Student: Which surface of the target, endoribonuclease L-PSP from Chaetothyriales, does this nanobody cover?

The target sequence is: MSDSNGLTKVFTKNACPPAGPYSQAIKAAGQVWVAGQIPADEQGNLVTGSIAQKTEQCCKNLKAILEEAGSGIEKTVRIGVFLSDMQYFKEMNGEYEKWFTHKPARTCVAVKQLPLGVDVEIEAIAIQ

The starting nanobody is: EVQLVESGGGLVRAGGSLRLSCAASLRIPRSRIQLLGWFRQDPGKEREFVAAIAAGANIKSYPDSVKGRFTISKDNARNAVYLQMNNLKPEDTAVYYCAVGFGLFIGAESYDYWGQGTQVTVSS

Predicted starting complex, target first:
Amino acid sequence: MSDSNGLTKVFTKNACPPAGPYSQAIKAAGQVWVAGQIPADEQGNLVTGSIAQKTEQCCKNLKAILEEAGSGIEKTVRIGVFLSDMQYFKEMNGEYEKWFTHKPARTCVAVKQLPLGVDVEIEAIAIQ
Amino acid sequence: EVQLVESGGGLVRAGGSLRLSCAASLRIPRSRIQLLGWFRQDPGKEREFVAAIAAGANIKSYPDSVKGRFTISKDNARNAVYLQMNNLKPEDTAVYYCAVGFGLFIGAESYDYWGQGTQVTVSS
Repeated sequence: MSDSNGLTKVFTKNACPPAGPYSQAIKAAGQVWVAGQIPADEQGNLVTGSIAQKTEQCCKNLKAILEEAGSGIEKTVRIGVFLSDMQYFKEMNGEYEKWFTHKPARTCVAVKQLPLGVDVEIEAIAIQ
Repeated sequence: EVQLVESGGGLVRAGGSLRLSCAASLRIPRSRIQLLGWFRQDPGKEREFVAAIAAGANIKSYPDSVKGRFTISKDNARNAVYLQMNNLKPEDTAVYYCAVGFGLFIGAESYDYWGQGTQVTVSS
């Protein structure tokens, strides 16, 4: 639903529900601005196991949100990857490259903490 | 003044179960709560994270030491949080604290309100 500023909130049940005061994505200015996705499924269950499996769930959430917005993974232009430790970079990257074959711009950093103690969080900006 | 009250602690044999409850004072603004959690502590040590649940969604986090044995749940209408502890081990012996935070970070320093604690003792 667009408001008077041209902002449309995006919501889908096929991705992790919002856990705080934010939308899964906002459509504005010909772009889709996707909130950082933690490795929780659409029922809110955090993925256990490998960094690759956690990265996969983040990407599934991004895909679901982008498709609800009328976009898609292939239309992403900017990706932010946040890790709990750079030791996870190689394994994350191994899964990441299966999803982002068009090689959008990316930042990847380690941070002191991520929400709910997760090891990976991925945000995206896409064209509509 | 006490704003969180734990109950349900006690003595139990290894392999047993306990259910902890935590009631939050109505003075804690419910609309600001983002995270509810449980910690435990041995004397002279830092509090150890045990479980957390997001207030706005059913997203739960556990360390490996309790995963599969402990379940956190909430009752948003009562401003309450619970911890079901199954298959208890002697190493689970500790004072258990509930906590409420206005952010989504599980580190102890990020919680805004703490209970007084309830003792859980697991005997061999």

Tutor: It covers a patch of loops, chiefly target residues C16 to P21, Q43 to L46, and Q113 to G117. Numbering runs sequentially along each chain, with no antibody scheme. The structures and binding effects are all model predictions, so experiments might show something different.

Student: Let's call the best design so far the parent sequence and compare each nanobody mutant with it. What does G56D/S110E do?

Tutor: G56 in CDR2 grazes target P18 and A19, and S110 in CDR3 grazes target Q113. The mutant ranks lower. It has no reliable predicted pose, so contacts cannot explain the drop. Aspartate may be a poor neighbour for those nonpolar residues, but either replacement could be responsible.

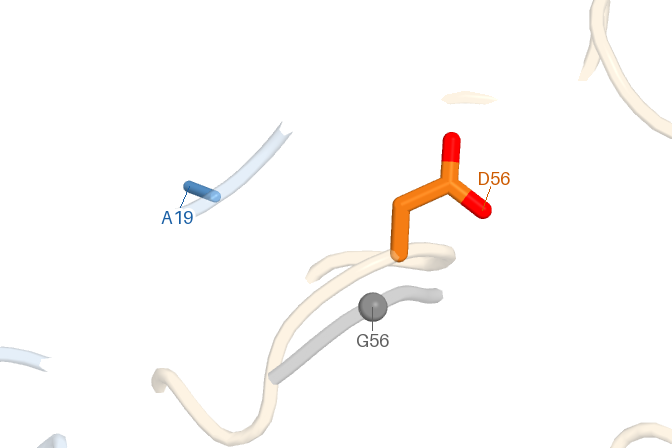
G56D beside target A19, with the old residue in gray, the new one in orange and the target in blue. These views use one predicted model apiece and draw its polar contacts as dashes; the discussion ignores those that don't recur across predictions.

Student: What about L104E/I106R?

Tutor: Both are in CDR3. L104 rests on target P115 and forms a backbone-to-backbone hydrogen bond with target L116, while I106 lies against target L116 and G117. The pair is predicted to weaken binding. The mutant cannot be placed with confidence, though charged groups would probably lose water on this nonpolar stretch and gain little in return.

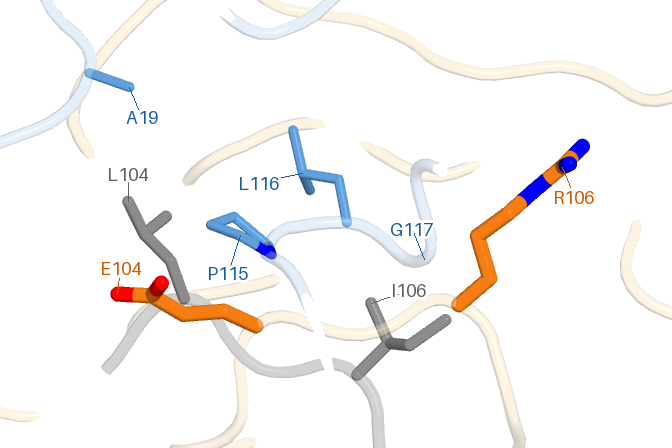
L104E/I106R with target A19, P115, L116 and G117.

Student: How does G56A/D112N fare?

Tutor: G56 has its light contact with target P18 and A19, and D112 in CDR3 has no lasting contact. This mutant is expected to be a much stronger binder and becomes the parent sequence. A56 brushes target P18, A19 and G20, while N112 stays out of the interface. Elsewhere, binder Q34 in CDR1 now meets target P21, and binder A57 loses target A19. The added methyl group may steady CDR2, since alanine is less flexible than glycine, but removing the charge at 112 could also matter.

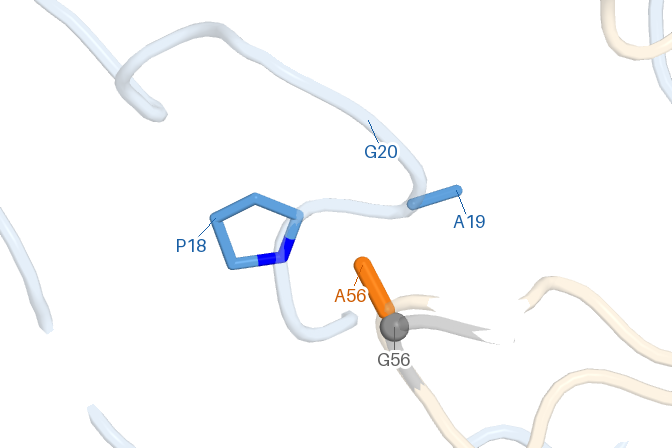
G56A beside target P18, A19 and G20.

Student: And I59T/S61L on that parent sequence?

Tutor: In CDR2, I59 nestles among target C16, A19, G44, L46 and L116. S61 touches target L116 and hydrogen-bonds to its backbone. The mutant ranks far lower, with no dependable pose. Threonine may be too small and polar for that hydrophobic site, and leucine too bulky for serine's place.

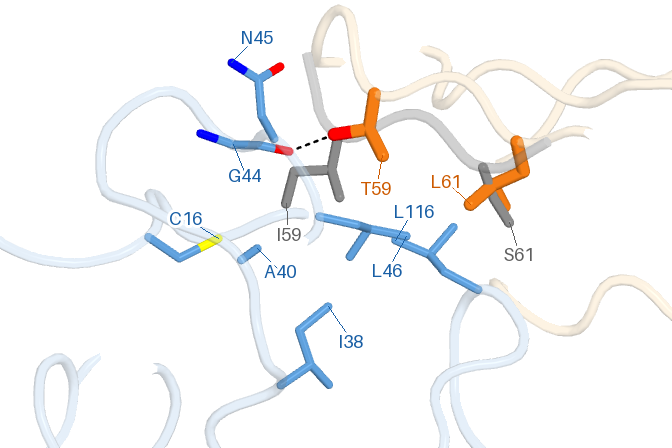
I59T/S61L among target residues including C16, G44, L46 and L116.

Student: What happens with L104Y/G107L?

Tutor: L104 here contacts target A19 and P115 and keeps its backbone bond to target L116. G107, also in CDR3, skims target Q113. The mutant is predicted to bind much worse, and its placement is uncertain. Both replacements add bulk, so crowding is plausible, but there are no contacts to confirm it.

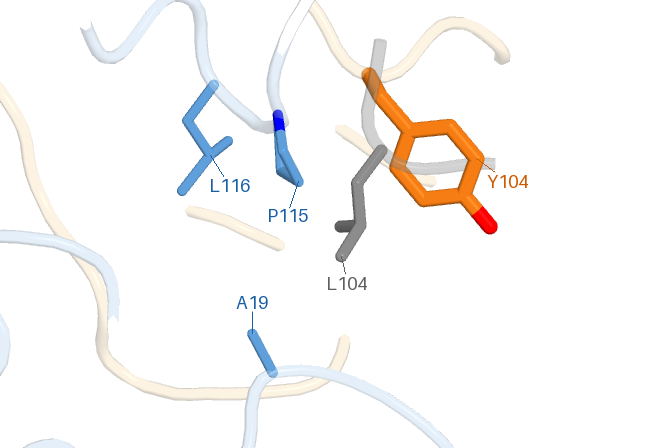
L104Y with target A19, P115 and L116.

Student: What about G103S/G107A?

Tutor: G103 in CDR3 makes no persistent contact, and G107 only just reaches target Q113. These replacements are predicted to strengthen binding, and both join G56A/D112N in the parent sequence. S103 still makes no lasting contact, A107 still skims target Q113, and binder E109 loses its hydrogen bond to that glutamine. The contacts do not explain the gain. Replacing the glycines may make the loop less mobile and so less costly to hold in its bound shape.

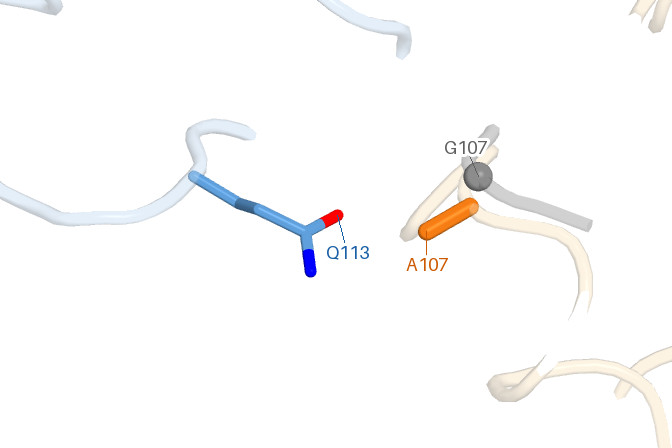
G107A beside target Q113.

Student: How does I59H/S61W compare?

Tutor: I59 now sits against target A19, G44, L46 and L116, and S61 retains its bond to the backbone of target L116. The mutant is expected to be a much weaker binder. No trustworthy pose emerges. A polar histidine ring and a large tryptophan probably fit poorly where isoleucine and serine sit.

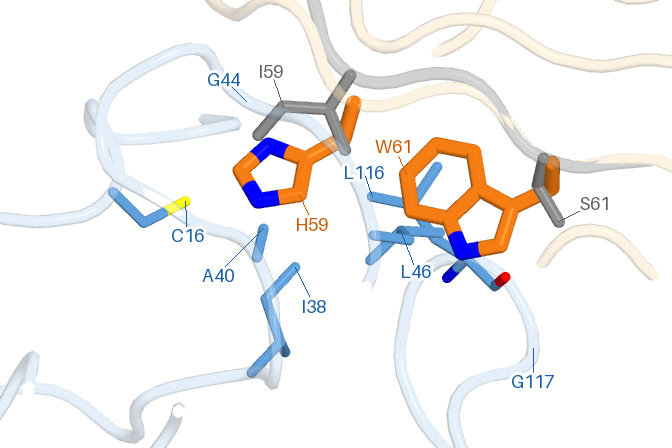
I59H/S61W laid onto the parent sequence's pose, near target G44, L46 and L116.

Student: And N58Y/I59V?

Tutor: N58 in CDR2 lightly touches target Q43 and G44, next to I59 in its hydrophobic site. This mutant ranks far lower. Y58 grazes only target G44. V59 keeps target G44, L46 and L116 but loses target A19, which binder A57 picks up. Valine, one carbon smaller, may underfill the site, although the tyrosine could share the blame.

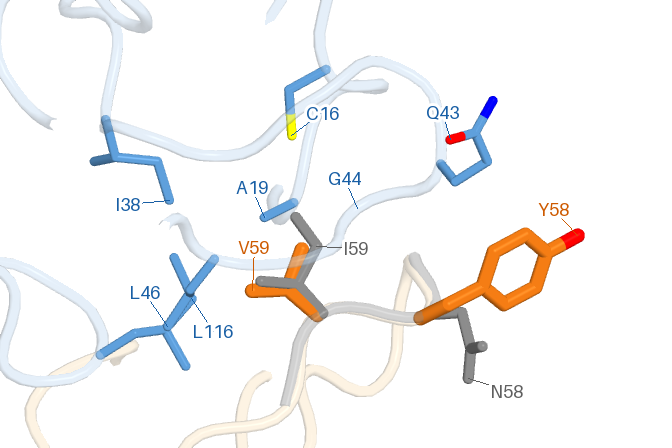
N58Y/I59V with target A19, Q43, G44, L46 and L116.

Student: What does A56N/N58M do?

Tutor: A56 rests against target A19, and N58 brushes target Q43 and G44. The pair is predicted to weaken binding. N56 makes only glancing contact with target P18, A19 and G20, M58 touches what asparagine does, and binder Q34 loses target P21. Taken with G56D, this suggests that larger polar side chains suit position 56 poorly, though neither replacement appears alone.

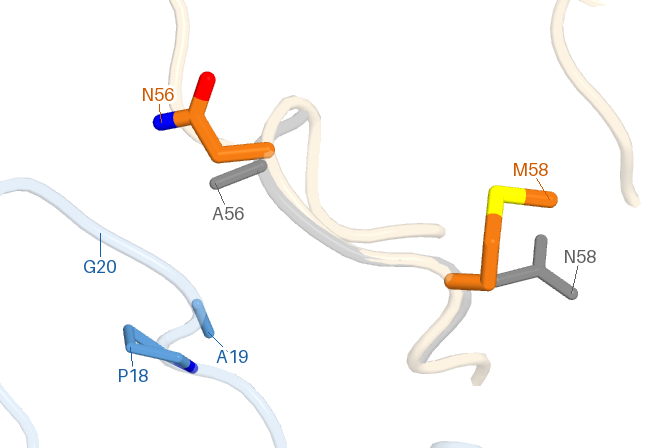
A56N/N58M with target P18, A19 and G20.

Student: What about L35V/S61F?

Tutor: L35 in CDR1 just reaches target L116, whose backbone S61 bonds to. The mutant is predicted to bind much worse. V35 keeps the faint contact, but F61 gives up the hydrogen bond and lies against target L46, while binder A54 gains contact with target L116. The ring may be too large for serine's space, shifting how CDR2 sits.

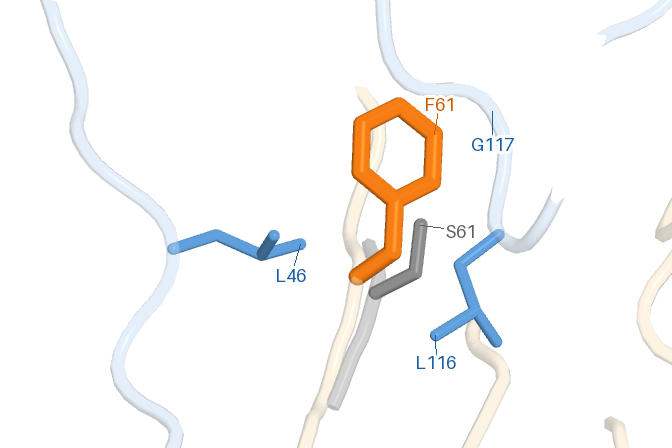
S61F with target L46, L116 and G117.

Student: How does F105K/A107R fare?

Tutor: F105 in CDR3 spreads across target Q113, L114 and P115, and A107 skims target Q113. The mutant ranks far lower. Both new side chains press against target Q113, but position 105 loses target L114 and P115. Lysine probably cannot replace the ring's broad surface, and the nearby positive charges may repel each other.

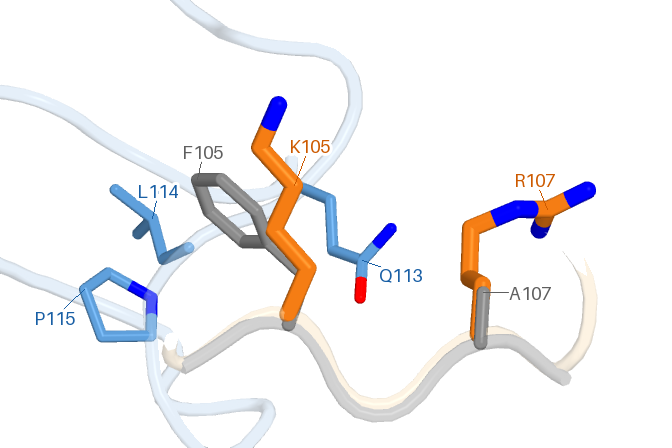
F105K/A107R with target Q113, L114 and P115.

Student: And Q34L/S61A?

Tutor: Q34 leans on target P21, and S61 has its contact and hydrogen bond with target L116. The mutant ranks about the same, so the parent sequence stays. L34 still meets target P21, A61 lightly touches target L46 and L116, and binder I59 loses target A19. Alanine cannot make serine's hydrogen bond, so small size may matter more at 61 than the bond does, unless L34 offsets a loss.

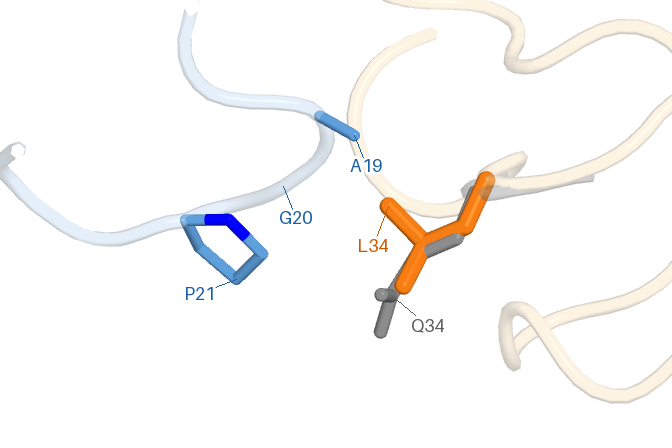
Q34L beside target A19, G20 and P21.

Student: What happens with Q34P/I59L?

Tutor: Q34 contacts target P21, and I59 contacts target A19, G44, L46 and L116. These replacements are predicted to weaken binding greatly. P34 has no lasting contact. L59 keeps target G44 and L116 and gains C16, but loses A19 and L46. Binder A57 trades target P17 for A19. Proline may distort the backbone, and leucine's different branching may fit less well despite its equal size.

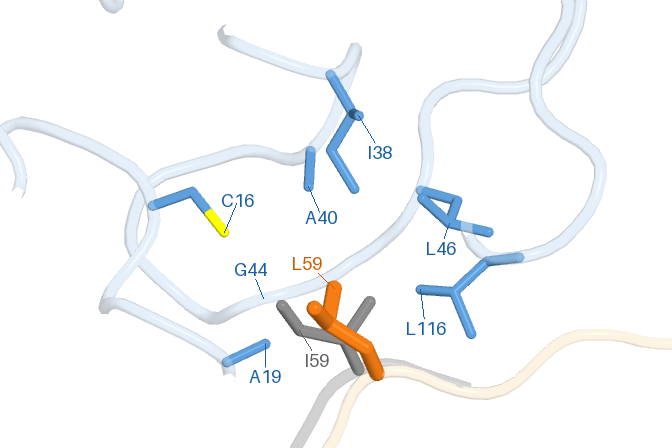
I59L among target residues including C16, A19, G44, L46 and L116.

Student: What about S61I/F105S?

Tutor: S61 bonds to the backbone of target L116, and F105 covers target Q113 to P115. The mutant is expected to be a much weaker binder. I61 contacts target L46 and L116 without the hydrogen bond, and binder I59 loses target A19. S105 hydrogen-bonds to target Q113 but gives up the ring's contacts. Added bulk at 61 and lost surface at 105 are both plausible causes.

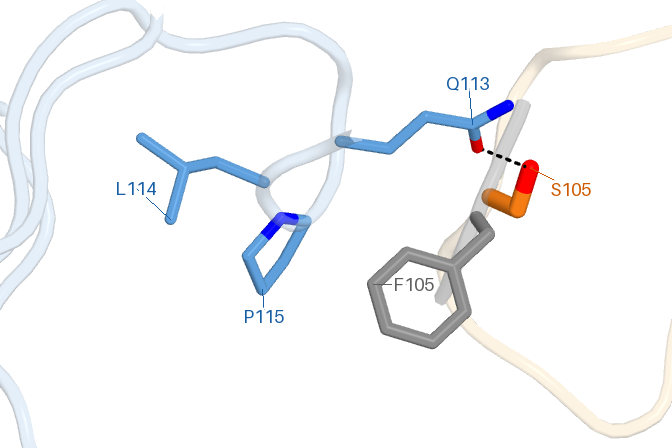
F105S with target Q113, L114 and P115.

Student: How does N58S/F105N compare?

Tutor: N58 grazes target Q43 and G44, while F105 lies over target Q113, L114 and P115. This mutant ranks far lower. S58 keeps the same light contacts. N105 touches and hydrogen-bonds to target Q113 alone. Binder Q34 also loses target P21, and binder S61 loses its hydrogen bond. A new polar bond again seems a poor exchange for aromatic packing.

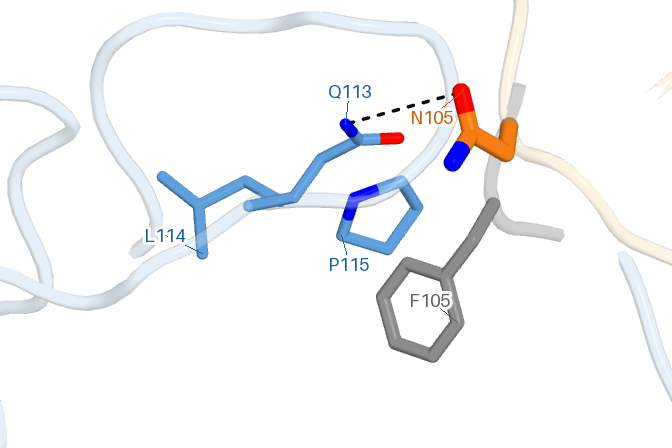
F105N with target Q113, L114 and P115.

Student: And F105M/I106D?

Tutor: F105 spans target Q113 to P115, and I106 continues along target L116 and G117. The mutant is predicted to bind much worse. M105 reaches the same residues as phenylalanine, while D106 keeps target L116 but loses G117. A charge against leucine is probably costly, consistent with the I106R mutant, though flexible methionine may also pack less well than a flat ring.

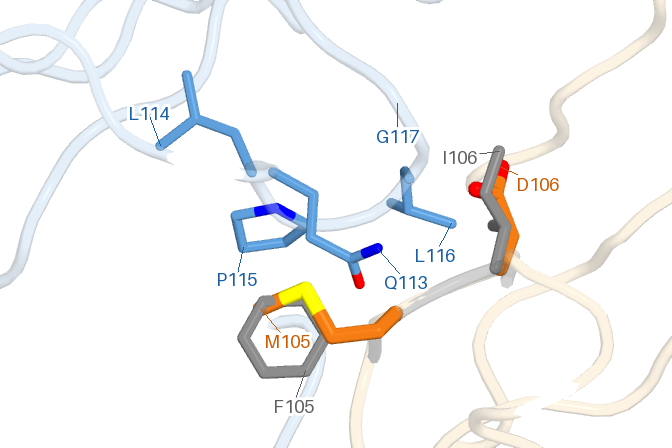
F105M/I106D with target Q113, L114, P115, L116 and G117.

Student: Which design ranks highest overall?

Tutor: The one carrying G56A/G103S/G107A/D112N. It is predicted to bind much better than the start, and its modelled interface is moderately confident.

Its sequence is: EVQLVESGGGLVRAGGSLRLSCAASLRIPRSRIQLLGWFRQDPGKEREFVAAIAAAANIKSYPDSVKGRFTISKDNARNAVYLQMNNLKPEDTAVYYCAVGFSLFIAAESYNYWGQGTQVTVSS

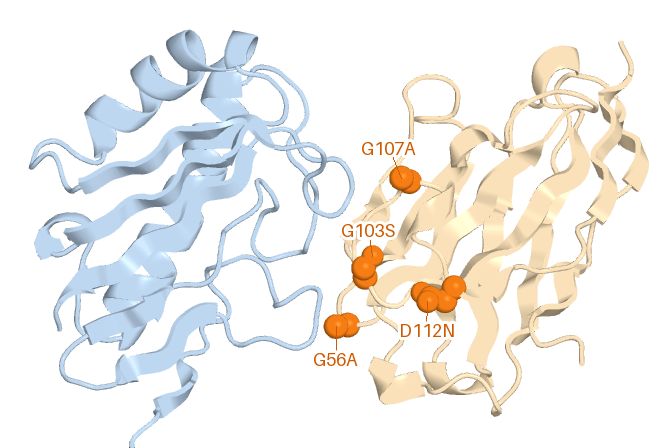
The whole final complex, with the target in pale blue, the binder in pale orange and the side chains that differ from the start as orange spheres.

Student: So what does this target want from a binder?

Tutor: The predictions favor a close, largely nonpolar fit around target L116. On the binder, that means isoleucine at 59 against target A19, G44, L46 and L116, with a small residue, serine or alanine, at 61. In CDR3 they favor leucine at 104, with its backbone bond to target L116, phenylalanine at 105 over target Q113 to P115, and isoleucine at 106 against target L116 and G117. Binder A56 and A57 meet target A19 and P17 respectively, and either glutamine or leucine at 34 can cover target P21.

Every mutant pairs two replacements, so preferences at single positions remain inferences. The predicted gains come with small side chains replacing glycines at or near the edge of the interface. The predictions argue against charges at 104 to 106, losing the ring at 105, bulk at 61 or 107, larger polar residues at 56, and even conservative replacements for I59.